Substitutions in a minibinder against a Pseudomonas DUF7716 protein

The target is a DUF7716 domain-containing protein from Pseudomonas.

Target sequence: MMKSIAIEKPIVMADLIDSLKSGSGIIDDLCLYTDEEIEIITPETICYLDRYPEIVNDEEVHSDFVNSNELELLYYGQQFKDVLTNVYKQKETANIDVVVQALNYYLDNDDFFDIV

Starting binder sequence: QIILSRREKRQKRKDEVGREFGRWLEEKIGEERFEAVVEFVRNNAKEIQEIYREVAKSLEEELGDNLELKTKLFTFIMYLRRKQ

The two are predicted to dock like this:
Amino acid sequence: MMKSIAIEKPIVMADLIDSLKSGSGIIDDLCLYTDEEIEIITPETICYLDRYPEIVNDEEVHSDFVNSNELELLYYGQQFKDVLTNVYKQKETANIDVVVQALNYYLDNDDFFDIV
Amino acid sequence: QIILSRREKRQKRKDEVGREFGRWLEEKIGEERFEAVVEFVRNNAKEIQEIYREVAKSLEEELGDNLELKTKLFTFIMYLRRKQ
């Protein structure tokens, strides 16, 4: 069963991941933003969802909400989903810590994390 | 001036991935099909997700079920849209 996920509202990372794992939401058409440039994603990280930015003169133009709140783009939703798909394909029972580790790995390497 | 933020470093790496995928794709499908893909992506008014889905479908034989290639295709498409 799929539900739309609220946009432009704070969401805890762990809750977002759980929603997507259970099939409760679709993120492909959205992007993840954070309050600031974070060094590392944790299960407690607060994020926001909004539409993809438009490209104007080789620059991304974000929504008014993103600009007004000075949010930073963390993930394109398509790639966020792909990371989760890869993790659960490797280990269906992967816990939140493993999923977050994979998210941080992809963010730093543009490559999928291999679960040993 | 030379110290990049984490976001800037990530963007620079994504651009590199996009360029590398582009070279791979051109070698894989040939110059004519490659240029058609580039033209479609750069000049299409559709939303990025619709563009991605159409390109991915047209390259289904080359991509197969390879999630890494699909993710890199998305990066490549975003790269093309930024580098007009």

All structures and binding outcomes described here are computed predictions, with no measurements behind them.

(1) Leu67→Tyr. Leu67, on binder helix 4, rests against target Asp82, Thr85, Asn86 and Phe112. The variant is strongly disfavored by the calculation, and the starting design remains the incumbent. Tyrosine only grazes target Asp82 and Phe112, and binder Lys14 loses its salt bridge to target Asp110. The long, rigid ring probably cannot settle into a site that accommodates the more compact leucine.

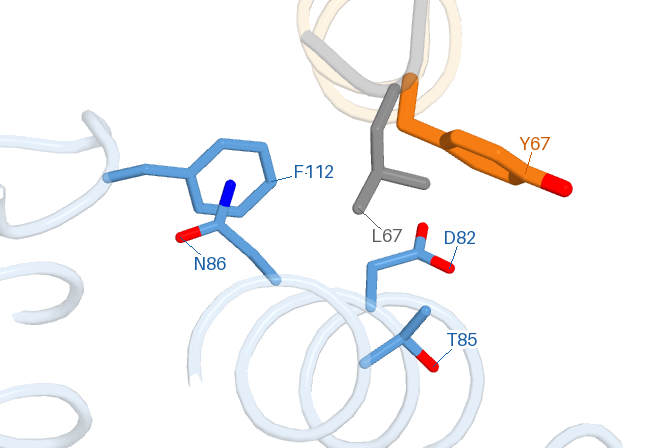
Leu67→Tyr, with the old side chain in gray, the new one in orange, and target Asp82, Thr85, Asn86 and Phe112 in blue. In every panel, a dashed line is a polar contact in that particular model; the text goes by what most predictions agree on, which may be fewer bonds.

(2) Thr71→Asn. One turn along helix 4, Thr71 lies against target Gln79 and Tyr106, hydrogen bonding to Asp82 and, through its own backbone, to Gln79. Predicted binding is stronger, and this variant becomes the incumbent. Asparagine hydrogen bonds to both Asp82 and Tyr106 of the target and packs against Tyr106 and Phe112, while binder Lys14 picks up a bond to target Gln79. The amide, which has both donor and acceptor groups, seems to span the carboxylate and the phenol better than the shorter threonine can.

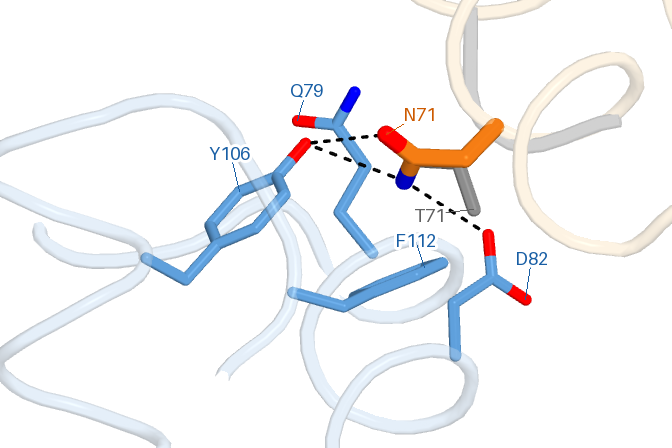
Thr71→Asn with target Gln79, Asp82, Tyr106 and Phe112.

(3) Arg7→Lys. In the incumbent, Arg7 of binder helix 1 hydrogen bonds through its backbone to target Glu37. The calculation has no clear preference, so arginine stays. Lysine lacks that bond and merely brushes target Glu72, which suggests that the lost contact contributes little.

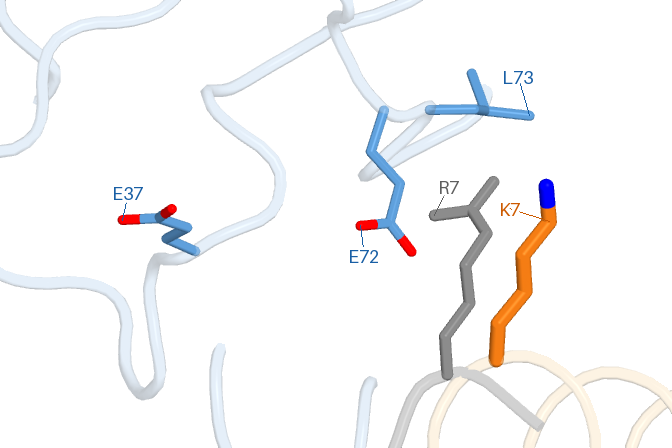
Arg7→Lys beside target Glu37, Glu72 and Leu73.

(4) Met78→Val. Met78, on helix 4, leans on Tyr76 in a target strand. The calculation favors the change, which is carried forward alongside Asn71. Valine meets the same tyrosine, while binder Lys14 loses its bond to target Gln79 and binder Glu68 its packing against target Phe112. These contacts do not explain the gain. One possibility is that valine gives up less conformational freedom on binding than the flexible methionine does.

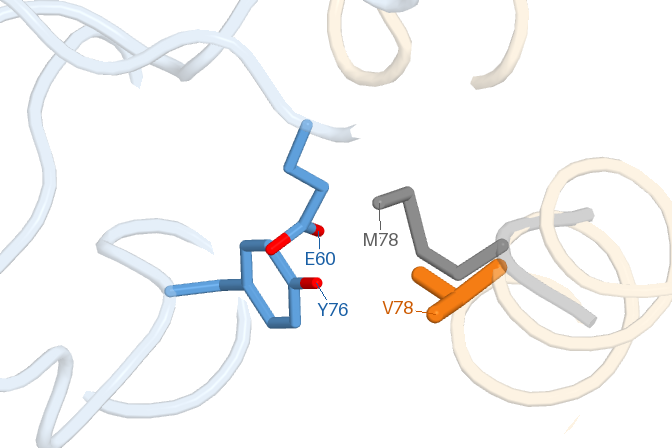
Met78→Val with target Glu60 and Tyr76.

(5) Val78→Trp. The incumbent's Val78 touches only Tyr76 of the target. Predicted binding is essentially unchanged, and valine is retained. Tryptophan spreads across target Tyr52, Pro53, Ile55, Glu60 and Tyr76, hydrogen bonding to the last two. Binder Lys14 and Ile48 also gain contacts, whereas binder Arg81 leaves target Ile55. There is evidently room for a large ring, but the cost of accommodating it may cancel the benefit of its wider footprint.

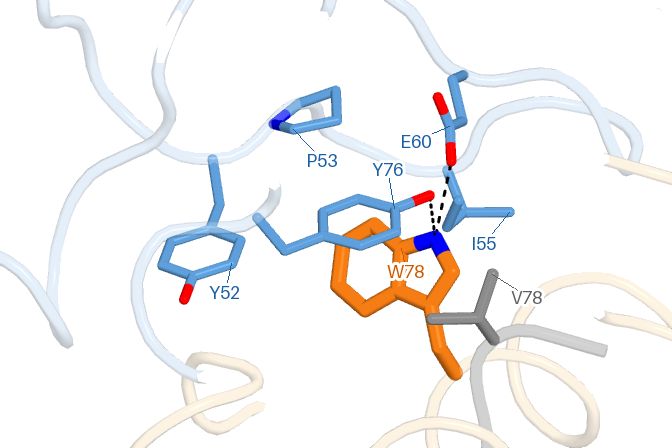
Val78→Trp among target Tyr52, Pro53, Ile55, Glu60 and Tyr76.

(6) Phe74→Ile. From helix 4, Phe74 sits against target Tyr52, Tyr76, Gln78 and Gln79. Predicted binding is much weaker, leaving the incumbent in place. Isoleucine keeps the last three partners but misses target Tyr52, and the binder's own Tyr52 parts from target Gln78. New contacts from binder Ile48 and Asn71 do not compensate. A side chain that branches close to the backbone is probably a poor substitute for a flat ring among these tyrosines and amides.

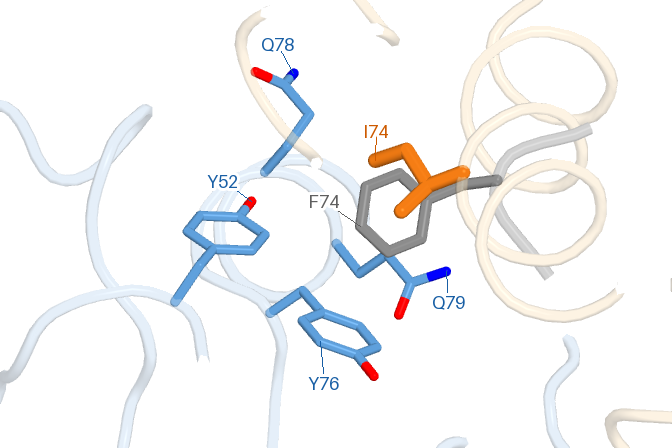
Phe74→Ile with target Tyr52, Tyr76, Gln78 and Gln79.

(7) Phe74→Leu. The same phenylalanine, with its two tyrosine and two glutamine partners on the target, is exchanged for leucine. This variant is disfavored by the calculation and set aside. Leucine reaches only target Gln78 and Gln79, although binder Arg7 and Gln49 add contacts elsewhere. The penalty is smaller than for isoleucine, but hydrophobicity alone again appears insufficient to replace the ring.

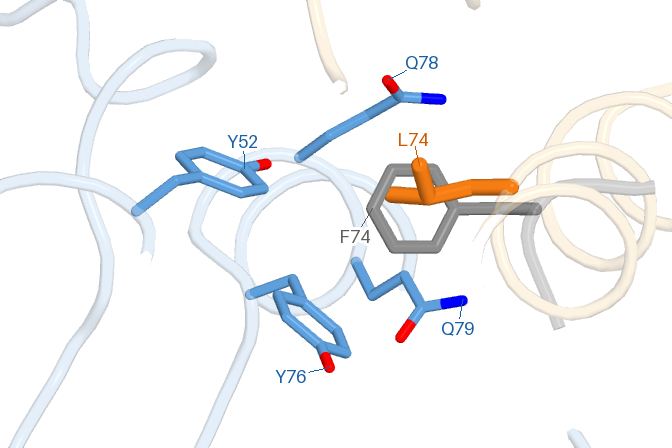
Phe74→Leu beside target Tyr52, Tyr76, Gln78 and Gln79.

(8) Phe74→Asp. A short carboxylate takes the place of the ring that contacts target Tyr52, Tyr76, Gln78 and Gln79. The calculation disfavors this heavily, and Phe74 stays. The complex cannot be modelled reliably, so no new contacts can be assigned. Aspartate presumably forfeits the ring's packing while bringing a charge that is costly to bury against an already acidic target.

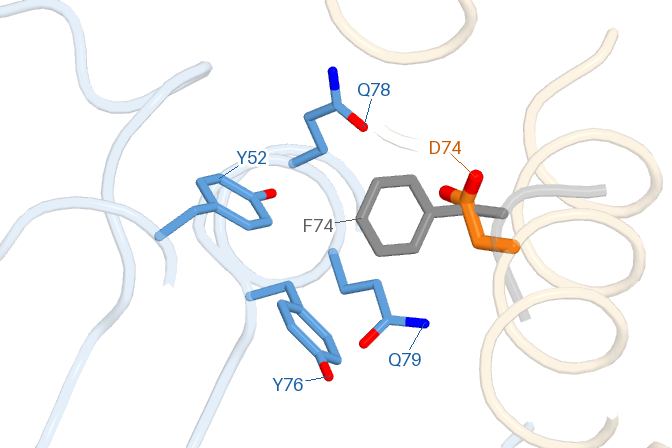
Phe74→Asp, shown with target Tyr52, Tyr76, Gln78 and Gln79.

(9) Arg6→Lys. Arg6, on helix 1, lies along target Glu39, hydrogen bonds to its backbone and forms a salt bridge with target Asp108. The change is neutral in the calculation and is not adopted. Lysine reproduces all three interactions, and binder Gln49 gains a hydrogen bond to target Gln78. Either long, positively charged side chain seems able to serve here.

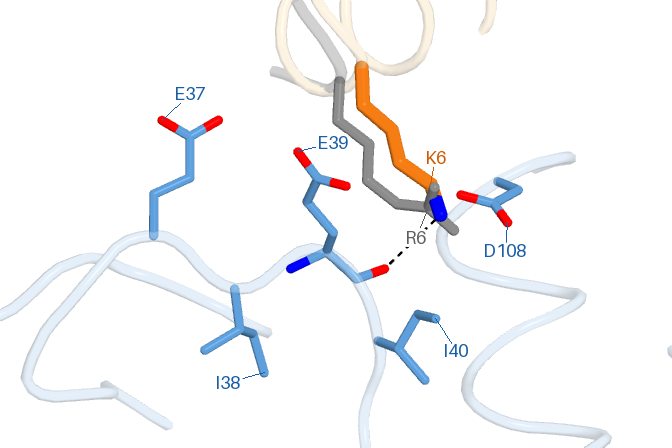
Arg6→Lys with target Glu37, Ile38, Glu39, Ile40 and Asp108.

(10) Glu47→Thr. Glu47 lies in a binder loop and has no consistent contact with the target. With threonine, predicted binding is stronger, and Thr47 joins Asn71 and Val78 in the incumbent. The new residue packs against target Tyr52. Binder Arg10 gains hydrogen bonds to the backbone of target Ile38 and Glu39 and packs against Asp108, while binder Arg6 loses its bond to that backbone and binder Phe74 its contact with target Tyr52. The benefit may come from the new packing, the shift in helix 1 contacts or the removal of a negative charge near an acidic surface.

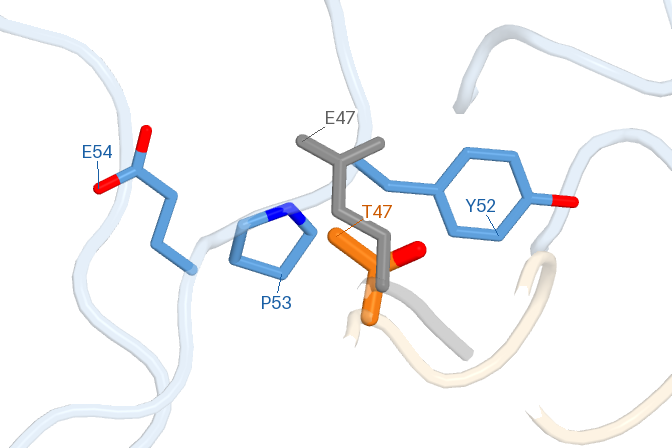
Glu47→Thr beside target Tyr52, Pro53 and Glu54.

(11) Phe74→His. In the current incumbent, Phe74 contacts target Tyr76, Gln78 and Gln79. The two designs come out about level, and phenylalanine is kept. Histidine preserves all three contacts and hydrogen bonds to target Tyr52. Binder Ile48 gains packing against target Tyr52 and Ile55, while binder Val17 leaves target Asp110. Although isoleucine, leucine and aspartate are compared on an earlier incumbent, the series suggests that a flat aromatic ring is what matters here.

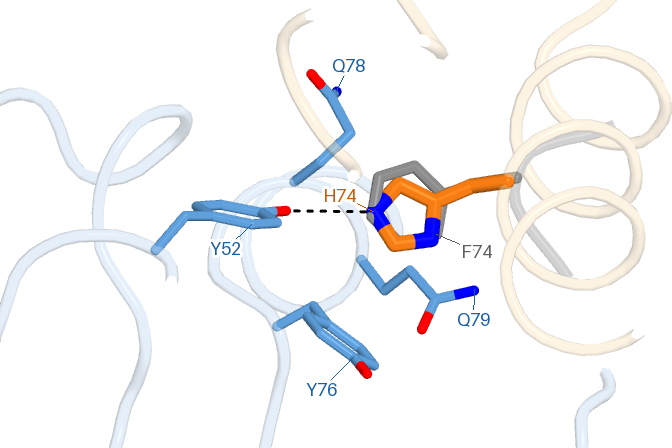
Phe74→His among target Tyr52, Tyr76, Gln78 and Gln79.

(12) Gln49→Val. Gln49, on binder helix 3, packs against target Tyr52 and hydrogen bonds to target Gln78 and the backbone of Asp28. Predicted binding hardly moves, so the incumbent stands. Valine keeps only the packing, and binder Arg53 trades its salt bridge with target Asp28 for a bond to that residue's backbone. The glutamine's hydrogen bonds may be worth little more than the bonds to water that they replace.

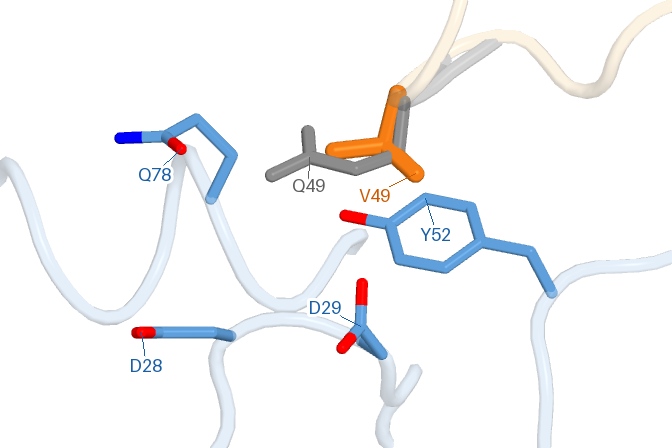
Gln49→Val with target Asp28, Asp29, Tyr52 and Gln78.

(13) Lys46→Arg. The binder loop residue Lys46 makes only glancing contact with target Ile55. The calculation is indifferent to the exchange, and lysine remains. Arginine is just as marginal against Ile55, so the variant probably offers the target nothing beyond the same charge at the edge of the interface.

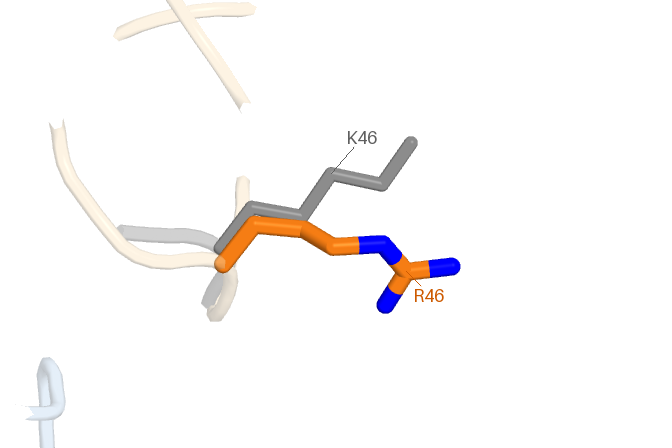
Lys46→Arg, with no target residue near enough to be drawn.

(14) Arg7→His. Arg7 now lies against target Glu37 and forms a salt bridge with it. Histidine is neither favored nor disfavored by the calculation and is not carried forward. It packs against target Glu37 and hydrogen bonds to that residue and to the backbone of Ile38. These bonds may stand in for the salt bridge, or the position may simply contribute little.

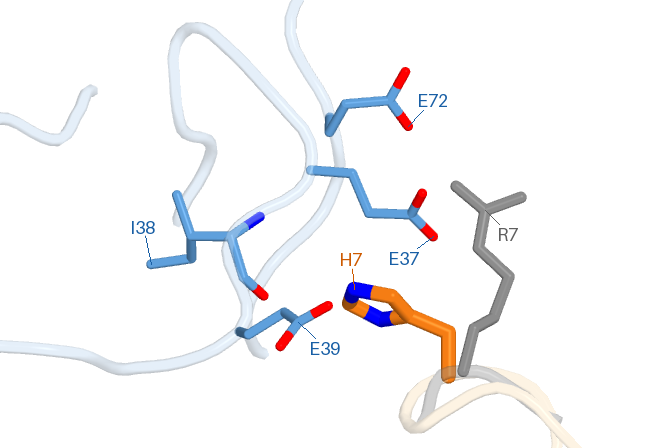
Arg7→His beside target Glu37, Ile38, Glu39 and Glu72.

(15) Gln49→Tyr. This change replaces the glutamine that touches target Tyr52 and bonds to target Gln78 and the Asp28 backbone. Predicted binding is comparable, and Gln49 is retained. Tyrosine hydrogen bonds to target Asp28 and covers Asp28, Asp29 and Tyr52, and binder Phe74 regains contact with target Tyr52. However, binder Arg53 loses its salt bridges to both aspartates, and binder Val17 separates from target Asp110. The gains and losses plausibly cancel.

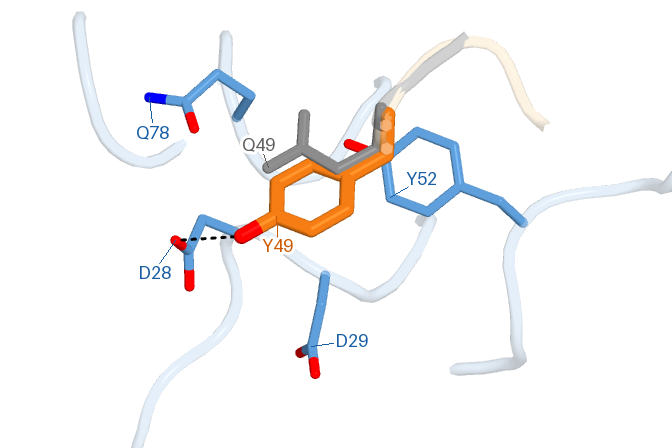
Gln49→Tyr among target Asp28, Asp29, Tyr52 and Gln78.

(16) Glu68→Asp. Glu68, on helix 4, rests on target Phe112, with its negative charge close to that of target Asp111. No appreciable difference emerges from the calculation, and the incumbent is unchanged. Aspartate gives up the Phe112 contact but remains near Asp111. Any repulsion therefore probably persists, and the lost packing seems minor.

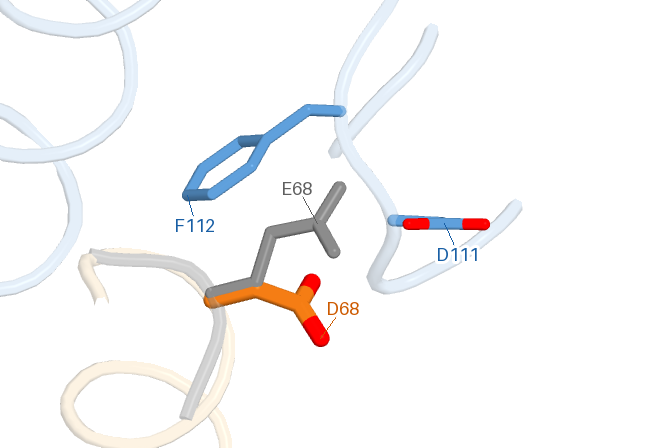
Glu68→Asp with target Asp111 and Phe112.

(17) Arg7→Asn. A neutral amide replaces the arginine that pairs with target Glu37. Predicted binding holds steady, and arginine stays. Asparagine still lies against Glu37 and forms a hydrogen bond to it, implying that a positive charge is not required at this position.

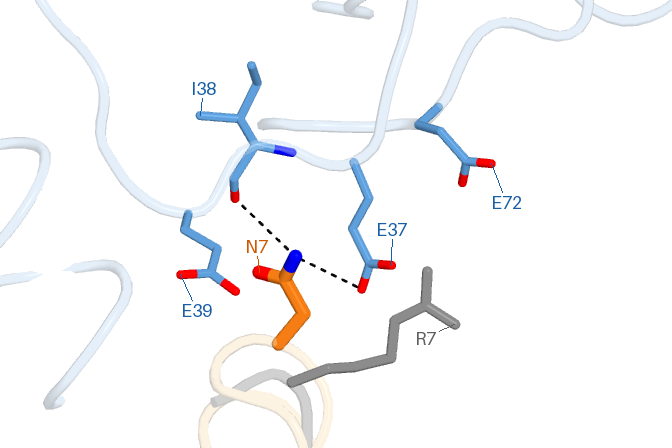
Arg7→Asn with target Glu37, Ile38, Glu39 and Glu72.

(18) Arg7→Ala. The side chain that packs and pairs with target Glu37 is cut back to a methyl group. The calculation rates the variant about equal to the incumbent, which is kept. Alanine scarcely reaches Glu37, and no other contact appears in compensation. Together with lysine, histidine and asparagine, this suggests that the Arg7 salt bridge is dispensable, perhaps because water screens it.

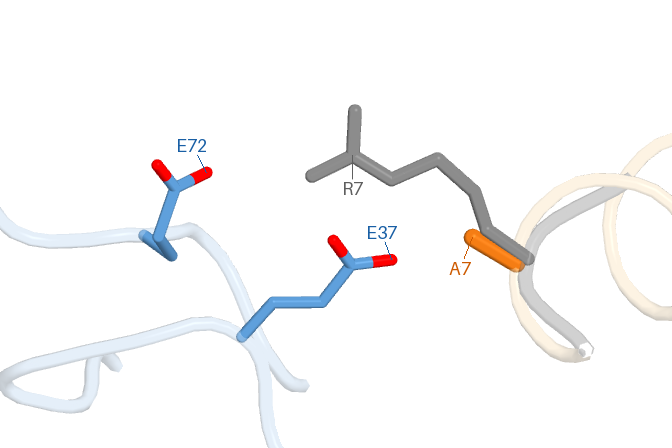
Arg7→Ala beside target Glu37 and Glu72.

(19) Glu68→Tyr. An uncharged ring replaces the glutamate that touches target Phe112 and lies near Asp111. Predicted binding is about the same, and the change is not taken up. Tyrosine keeps the Phe112 contact without the opposition of like charges. Target Asp110 gains a salt bridge and a backbone hydrogen bond from binder Lys72, as well as packing from binder Thr75, but loses its salt bridge to binder Lys14. This exchange of partners may leave little net benefit.

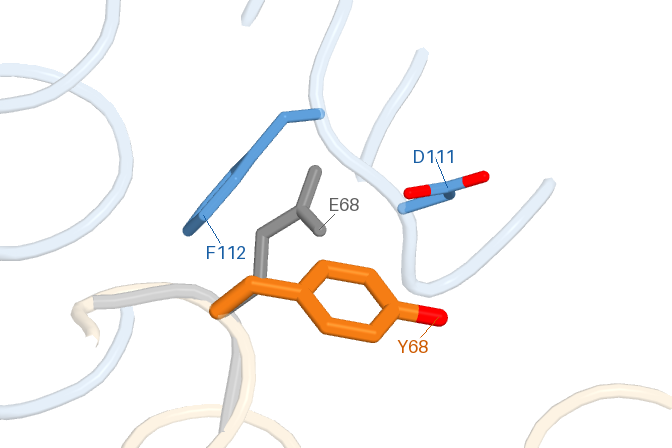
Glu68→Tyr beside target Asp111 and Phe112.

The best design in the series is the last incumbent, Glu47→Thr + Thr71→Asn + Met78→Val. Its predicted binding is much stronger than that of the starting design, and its interface is modelled with confidence.

Final binder sequence: QIILSRREKRQKRKDEVGREFGRWLEEKIGEERFEAVVEFVRNNAKTIQEIYREVAKSLEEELGDNLELKNKLFTFIVYLRRKQ

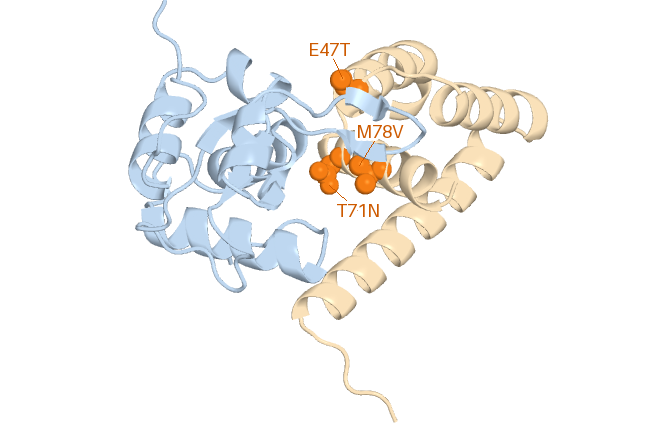
The whole final complex, with the target in pale blue, the binder in pale orange and the side chains of Thr47, Asn71 and Val78 as orange spheres.

Against this target, the predictions favor a binder anchored by closely fitted side chains on helix 4. They prefer a compact aliphatic leucine at position 67 against target Thr85, Asn86 and Phe112, and an asparagine at 71 linking target Asp82 and Tyr106. Position 74 is best served by an aromatic ring, phenylalanine or histidine, over target Tyr76, Gln78 and Gln79. At 78, valine is preferred to methionine, and tryptophan adds nothing further. In the binder loop, threonine is favored over glutamate at 47, beside target Tyr52.

Around this core, binder Arg6, Arg10, Lys14 and Arg53 form modelled salt bridges with target Asp108, Asp110, Asp28 and Asp29, although no variant tests removing these charges. Binder positions 7, 46, 49 and 68 tolerate the substitutions tried without benefiting from them. The predictions argue against a bulky ring at 67 and against aliphatic or acidic residues at 74, and they do not reward extra contacts for their own sake.